Mutating a nanobody against lactoylglutathione lyase

The target is lactoylglutathione lyase from Actinomycetes: MTSQTAGFGPIVQLAWVTDDLDATEQALGPAFGAVGWARMPGIHFGPDACTLRGEPADFTADISLSYAGDLQLELIRPVAGTSMYSEFLAERGPGLHHVCCEVADLDAALEQAARDGLEVVQAGTMAGGLMRFAYLDTAAAGASYVELAEISADLKAMFADIRSRAGEVQRL

The starting binder is a 113-residue nanobody: EVQLVESGGGVVQPGGSLRLSCVASRITLSNHWMAWYRQTPGNQRDWLATIIGDDLTHYADSVKGRFTVSRDNAKNTVYLQMNSLRPEDTALYYCRDLDYDYWGQGTLVTVSS

The two are predicted to dock like this:
């Protein structure tokens, strides 16, 4: 189910930061009916493609994806370098980190965020530019971070394949 | 320096097959998002296929059912098996490491009678 908001667009993802992908997958699986987690270890976010608080960033994370219906569940385990994920893990431990809203035009969405007084914490591209993303500084007072993502049609097709394969995984 | 080197291009008749290889040096490709693209003169590079981790693959509609991407981590190599080739498949073919955004230099495939 896609959730509509008055803000940036539909919420398409919930994401956690964790130091133990296996444990978090097992904890979330029964609650969401999430099975067949697709692991993408060692995803690198380099200084030519990513920033943290406006400065070049260079970090690596293991990512695991599954689905609750159409809602993507993302687990992020920081591996190397400094990122908002490694900072979250160090400060707060494992937990729900952000919701992601899909936007058609990230530049326009960021102009609106700036008008609303929302600053960007981390931004960049993933998968060779198939996704552009920016995290808004919204976690004050117990709120989650909000990620805005402009997702290419090619990456959406890959996500749909992951969702379909997760539905076909046999019980282990 | 990290390098991706494509090979296996050549001249083939319509309906024929080729297997392209992409070998990496100074970087280990295991678990990387790897993709194949092609480019004709005067046009942008077109995405063809992606392999994520060991076994997640996805293909552009124009090549689905004819092309297969695979990897051999022991040889640090990604392959593109191209079957049922058509004249419109004539292009310069590139591999790309999407984790680090590296490109190879390309290998030419010509499909003609």
């Amino acid at each position: 189910m896609t959730s509509q908001t008055a803000g940036f667009g539909p919420i398409v993802q919930l994401a956690w930061v964790t130091d133990d992908l296996d444990a978090t997958e097992q904890a979330l699986g029964p609650a969401f009916g999430a099975v067949g987690w697709a692991r993408m270890p060692g995803i690198h976010f380099g200084p030519d493609a990513c920033t943290l608080r406006g400065e070049p960033a260079d970090f690596t994370a293991d990512i695991s994806l599954s689905y609750a219906g159409d809602l993507q569940l993302e687990l992020i385990r920081p591996v190397a370098g400094t990122s908002m994920y490694s900072e979250f893990l160090a400060e707060r431990g494992p937990g729900l980190h952000h919701v992601c809203c899909e936007v058609a035009d990230l530049d326009a969405a960021l102009e609106q965020a700036a008008r609303d007084g929302l600053e960007v914490v981390q931004a960049g591209t993933m998968a060779g530019g198939l996704m552009r993303f920016a995290y808004l500084d919204t976690a004050a007072a117990g709120a989650s971070y909000v990620e805005l993502a402009e997702i290419s049609a090619d990456l959406k097709a890959m996500f749909a394949d992951i969702r379909s394969r997760a539905g076909e995984v046999q019980r282990l | 320096e990290v390098q991706l080197v494509e090979s296996g291009g050549g001249v083939v008749q319509p309906g024929g097959s080729l297997r392209l290889s992409c070998v990496a040096s100074r970087i280990t490709l295991s678990n990387h998002w790897m993709a194949w693209y092609r480019q004709t003169p005067g046009n942008q590079r077109d995405w063809l296929a992606t392999i994520i981790g060991d076994d997640l693959t996805h293909y552009a509609d124009s090549v689905k059912g004819r092309f297969t991407v695979s990897r051999d981590n022991a040889k640090n190599t990604v392959y593109l098996q191209m079957n049922s080739l058509r004249p419109e498949d004539t292009a310069l073919y590139y591999c790309r490491d999407l984790d680090y955004d590296y490109w190879g230099q390309g290998t030419l495939v010509t499909v003609s009678s």

Numbering runs sequentially along each chain, without an antibody scheme. The nanobody sits against a target helix, with Trp33 (CDR1), Trp47 (framework), Thr50 and His58 (both CDR2) gathered around target Met158. In CDR3, Arg96, Leu98 and Asp101 meet the target loop carrying Ala127 and Gly128.

All structures and effects on binding here are computational predictions, not measurements. Each round mutates the reference, meaning the best binder so far, and is judged against it.

1. Problem: Binder Leu98 rests on target Ala127 and shares a backbone hydrogen bond with Gly128. With tryptophan in its place, is predicted binding up, down or flat? Solution: Up sharply, and this becomes the reference. Trp98 keeps both contacts and adds target Leu130 and Met158, probably because its broad ring spans the nonpolar surface between loop and helix. Binder Arg96 also gains a salt bridge to target Asp154.

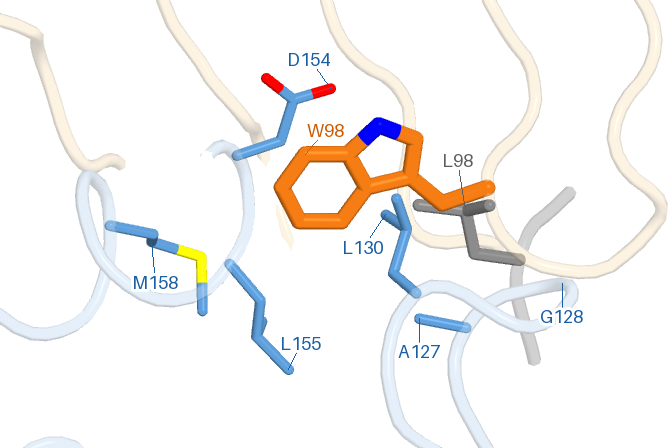
Tryptophan (orange) in place of Leu98 (gray), with target Ala127, Gly128, Leu130 and Met158 in blue. Dashes in these pictures mark polar contacts in a single prediction; a bond that most other predictions lack is treated as absent in the text.

2. Problem: Binder Leu56 touches target Met40, and binder Arg96 pairs with target Asp154. Do isoleucine in place of Leu56 and phenylalanine in place of Arg96 reduce predicted binding? Solution: Yes, greatly. The variant finds no reliable placement on the target. Losing the salt bridge is a plausible cause, but the two mutations cannot be separated here.

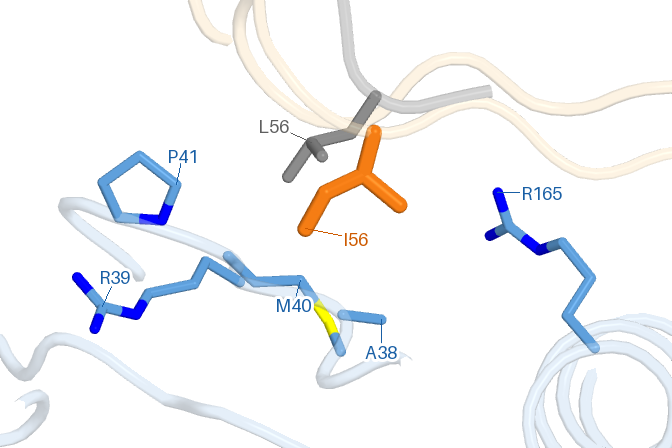
Isoleucine in place of Leu56, overlaid on the earlier pose near target Arg39 and Met40.

3. Problem: Binder Thr50 lies against target Met158. Is binding expected to get worse or better with serine in its place? Solution: Worse, most likely. Serine only grazes that methionine, suggesting that threonine's methyl group supplies useful packing.

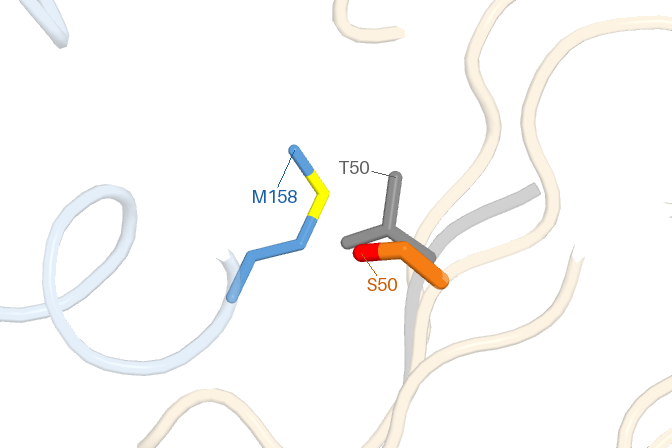
Serine in place of Thr50, beside target Met158.

4. Problem: Binder Trp33 contacts target Met40, Ile43 and Met158. With tyrosine in its place, does the modelled binder become less sticky? Solution: Yes, much less. No convincing bound arrangement emerges, perhaps because the smaller, more polar ring covers these nonpolar side chains poorly.

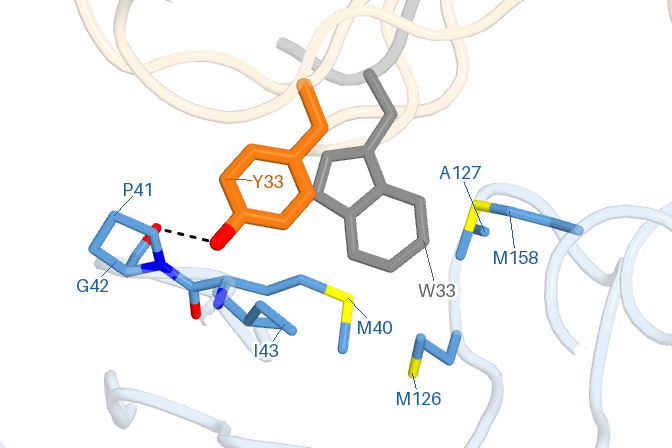
Tyrosine in place of Trp33, with target Met40, Ile43 and Met158.

5. Problem: Binder His58 touches target Met158, Asp161 and Ile162, and hydrogen-bonds to Asp161 and Arg165. Up, down or flat: predicted binding with phenylalanine in its place? Solution: Up, and Phe58 joins Trp98 in the reference. The hydrogen bonds go while the packing stays, so a nonpolar ring appears to suit target Met158 and Ile162 better.

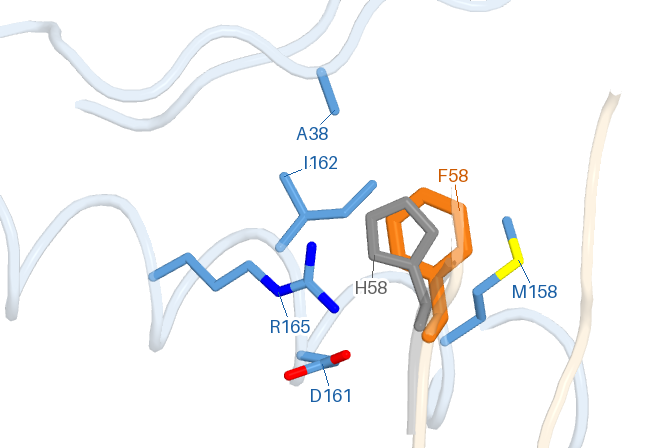
Phenylalanine in place of His58, with target Met158, Asp161, Ile162 and Arg165.

6. Problem: Binder Trp98 now rests on target Leu130 and Met158. Does putting leucine back in its place reduce predicted binding? Solution: Yes, by a wide margin. Leucine contacts target Ala127, Gly128 and Leu130 but misses Met158, which suggests that reaching the helix matters.

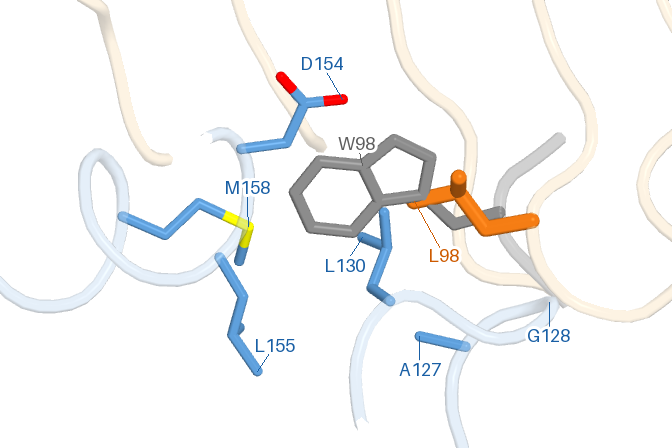
Leucine in place of Trp98, with target Ala127, Leu130 and Met158.

7. Problem: In the current reference, Trp33 leans on target Ala127. Should we expect worse or better binding with tyrosine in its place? Solution: Worse, most likely. This time the tyrosine settles against target Ile43, but it still seems a poor substitute for the larger ring.

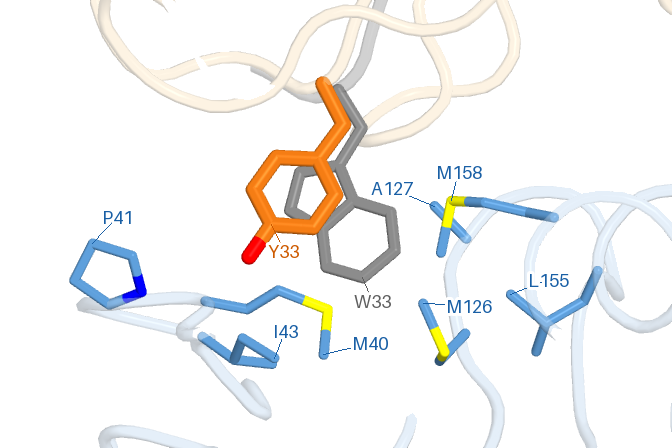
Tyrosine in place of Trp33, with target Ile43, Ala127 and Met158.

8. Problem: Binder Phe58 contacts target Met158, Asp161 and Ile162. With proline in its place, is the binder predicted to be less sticky? Solution: No, about equally sticky, and the reference stands. Proline loses target Ile162 but keeps the other two. New packing elsewhere, including binder Trp33 on target Met158, may compensate.

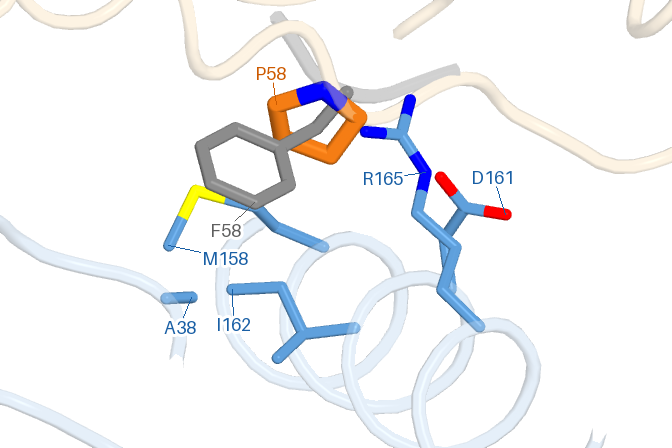
Proline in place of Phe58, with target Met158, Asp161 and Ile162.

9. Problem: At the same site on the target helix, does tyrosine in place of binder Phe58 leave predicted binding up, down or flat? Solution: Flat, so phenylalanine stays. Tyrosine likewise touches target Met158, Asp161 and Ile162, and its hydroxyl apparently adds little.

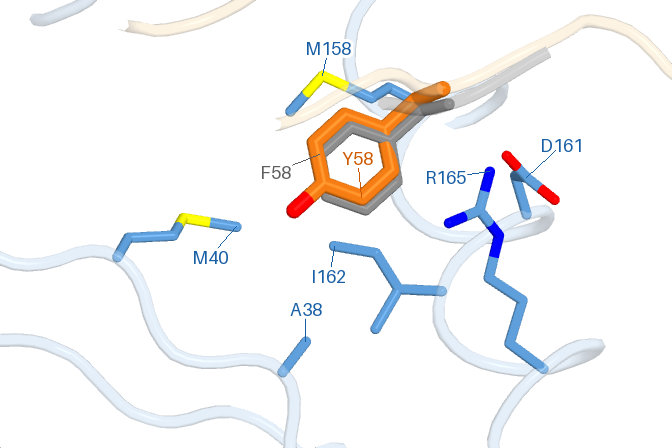
Tyrosine in place of Phe58, with target Met158, Asp161 and Ile162.

10. Problem: Binder Trp98 spans target Leu130 and Met158. Does isoleucine in its place reduce computed binding? Solution: Yes, severely. Isoleucine touches target Ala127 and Leu130 but, like leucine, falls short of Met158. Being nonpolar seems insufficient without tryptophan's reach.

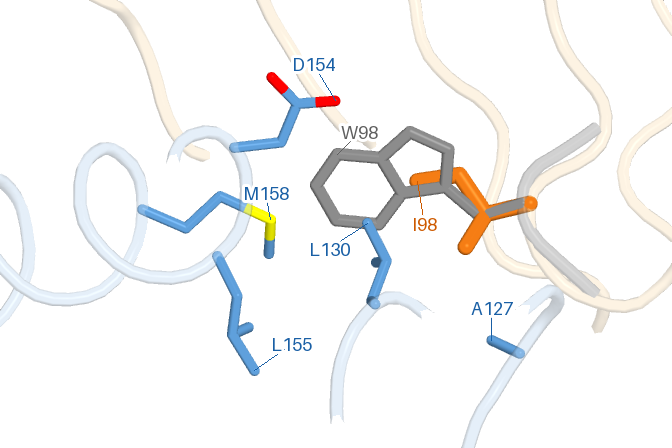
Isoleucine in place of Trp98, with target Ala127, Leu130 and Met158.

11. Problem: The backbone of binder Tyr59 hydrogen-bonds to target Asp161. Does predicted binding get worse or better with asparagine in place of Tyr59? Solution: Most likely neither, and tyrosine is retained. The bond persists, presumably because it does not depend on the side chain.

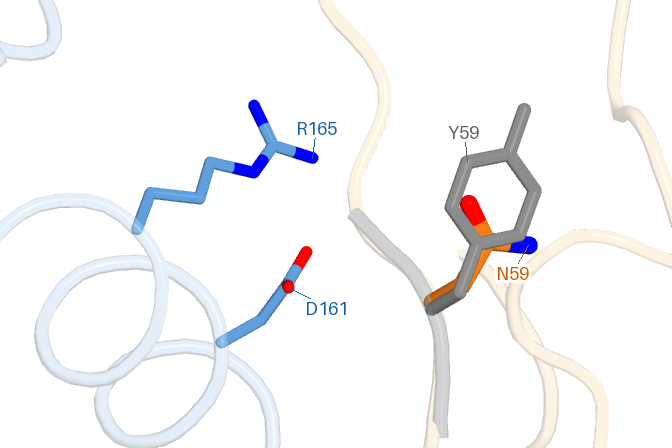
Asparagine in place of Tyr59, with target Asp161 and Arg165.

12. Problem: Binder Arg96 forms a salt bridge with target Asp154. With glycine in its place, does the modelled binder become less sticky? Solution: Yes, far less, and it no longer docks in a dependable way. This single mutation shows that the arginine matters, probably through its charge pairing, although glycine could also loosen CDR3.

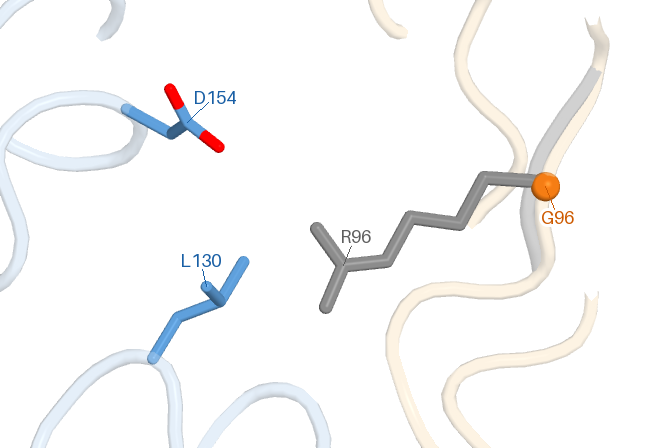
Glycine in place of Arg96, overlaid on the earlier pose near target Leu130 and Asp154.

13. Problem: Binder Ile52 and Phe58 both touch target Met158, and the latter also meets target Asp161 and Ile162. Up, down or flat: predicted binding with methionine in place of Ile52 and tyrosine in place of Phe58? Solution: Flat, and neither is kept. Met52 has no lasting contact, and Tyr58 loses target Asp161. Added packing by binder Trp33 and Trp98 may offset this.

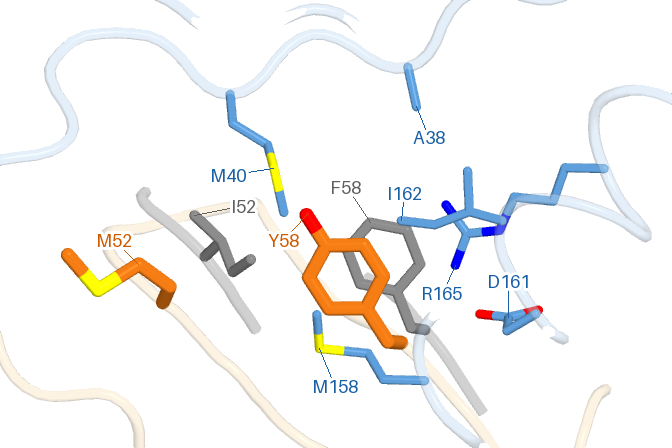
Methionine in place of Ile52 and tyrosine in place of Phe58, with target Met40, Met158 and Ile162.

14. Problem: Binder Phe58 lies along the target helix, while Trp98 spans target Leu130 and Met158. Do tyrosine in place of Phe58 and valine in place of Trp98 reduce predicted binding? Solution: Yes, they reduce it. Tyr58 gains a hydrogen bond to the backbone of target Arg39, but Val98 touches only target Ala127. Since tyrosine alone is neutral in round 9, valine is the likelier cause.

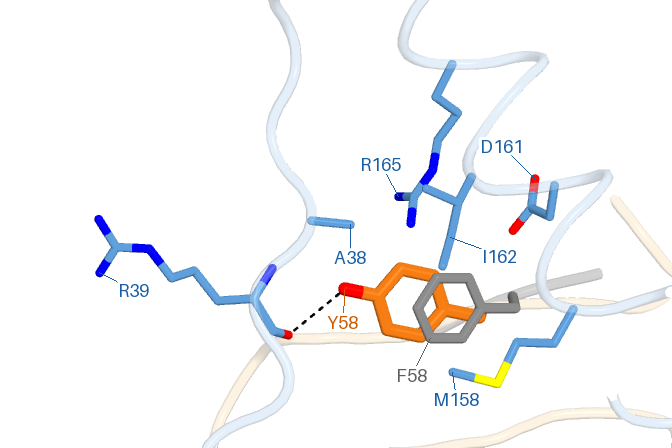
Tyrosine in place of Phe58, with target Ala38, Arg39, Met158 and Arg165.

15. Problem: Binder Gly53 has no consistent contact, and Leu56 touches target Met40. Is binding expected to get worse or better with proline in place of Gly53 and asparagine in place of Leu56? Solution: Better, most likely, and both enter the reference. Asn56 hydrogen-bonds to the backbone of target Arg39. Pro53 just brushes target Pro41, against which binder Asp54 now settles. The new bond or a stiffer CDR2 could be responsible, but neither mutation is tested alone.

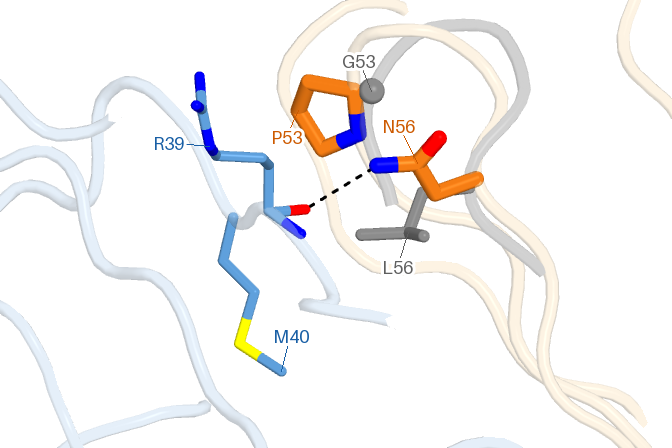
Proline in place of Gly53 and asparagine in place of Leu56, with target Arg39 and Met40.

16. Problem: Binder Ile52 now rests on target Met40. With serine in its place, is the binder predicted to be less sticky? Solution: Yes, much less. Serine makes no stable contact, binder Trp33 also loses target Met40, and binder Asp61 comes close to the similarly charged target Asp161. Methionine is tolerated here in round 13 without a lasting contact, so nonpolar bulk may matter partly by supporting its neighbors.

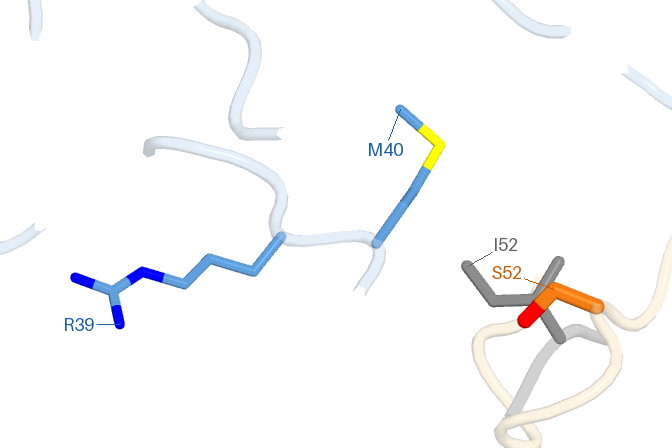
Serine in place of Ile52, with target Arg39 and Met40.

17. Problem: Binder Ser30 has no regular partner, and Asp54 touches target Pro41. With arginine in place of Ser30 and glutamate in place of Asp54, is predicted binding up, down or flat? Solution: Flat, so the reference is unchanged. Arg30 finds no partner either and Glu54 keeps the proline contact, which probably explains the indifference.

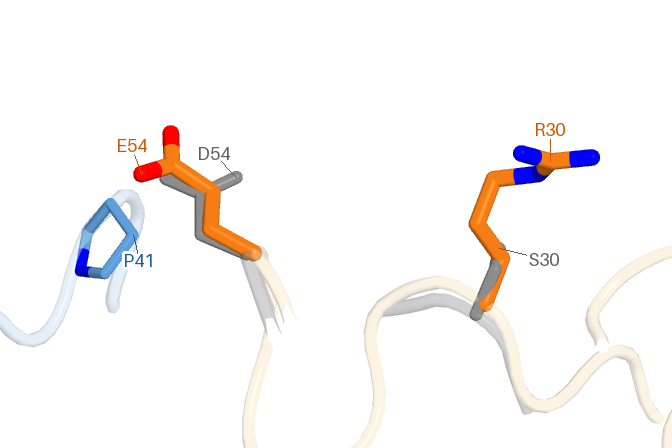
Arginine in place of Ser30 and glutamate in place of Asp54, with target Pro41.

18. Problem: Binder Phe58 now contacts target Ala38, Met158 and Ile162. Does arginine in its place reduce computed binding? Solution: Yes, greatly. Arginine keeps target Met158 and Ile162 and even forms a salt bridge with Asp161, though binder Tyr59 loses its backbone bond to that aspartate. The contacts hardly explain so large a drop, but placing a charge against nonpolar side chains may be costly.

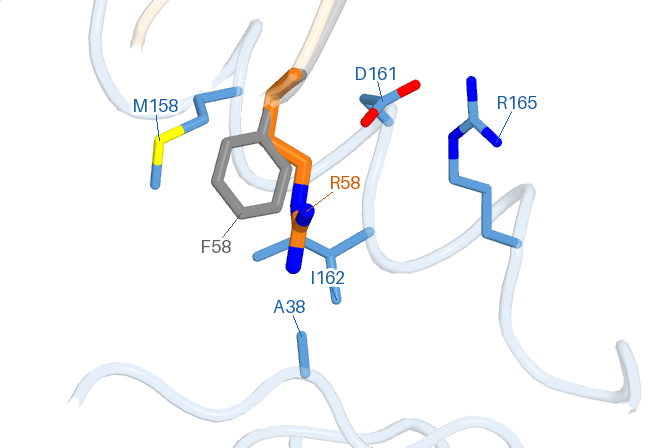
Arginine in place of Phe58, with target Ala38, Met158, Asp161 and Ile162.

The best design overall comes from round 15, carries Pro53, Asn56, Phe58 and Trp98, and is predicted to bind far better than the start: EVQLVESGGGVVQPGGSLRLSCVASRITLSNHWMAWYRQTPGNQRDWLATIIPDDNTFYADSVKGRFTVSRDNAKNTVYLQMNSLRPEDTALYYCRDWDYDYWGQGTLVTVSS

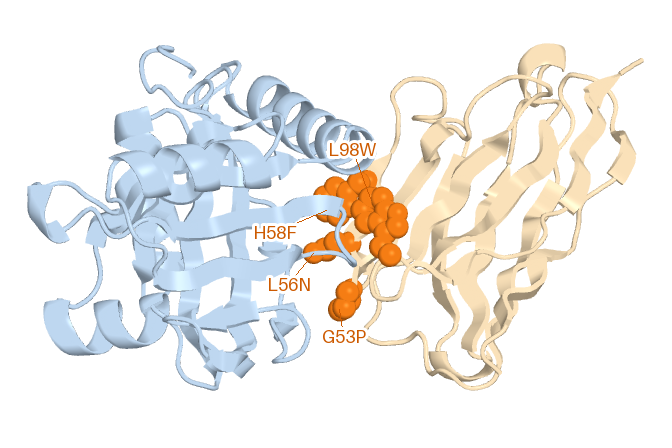
The final complex, with the target pale blue, the binder pale orange and side chains that differ from the start as orange spheres.

The predictions favor a binder that surrounds target Met158 with nonpolar surface, supplied in the confidently modelled final complex by Trp33, Trp47, Thr50, Phe58 and Trp98. On the binder, they prefer tryptophan at 33 and 98, threonine over serine at 50, nonpolar bulk at 52, and Pro53 together with Asn56. Position 58 does about equally well with phenylalanine, tyrosine or proline.

Around that core, they favor binder Arg96 paired with target Asp154, while the changes tried at binder positions 30, 54 and 59 make little difference. They argue against smaller side chains at 33 or 98, serine at 50 or 52, histidine or arginine at 58, and the loss of Arg96.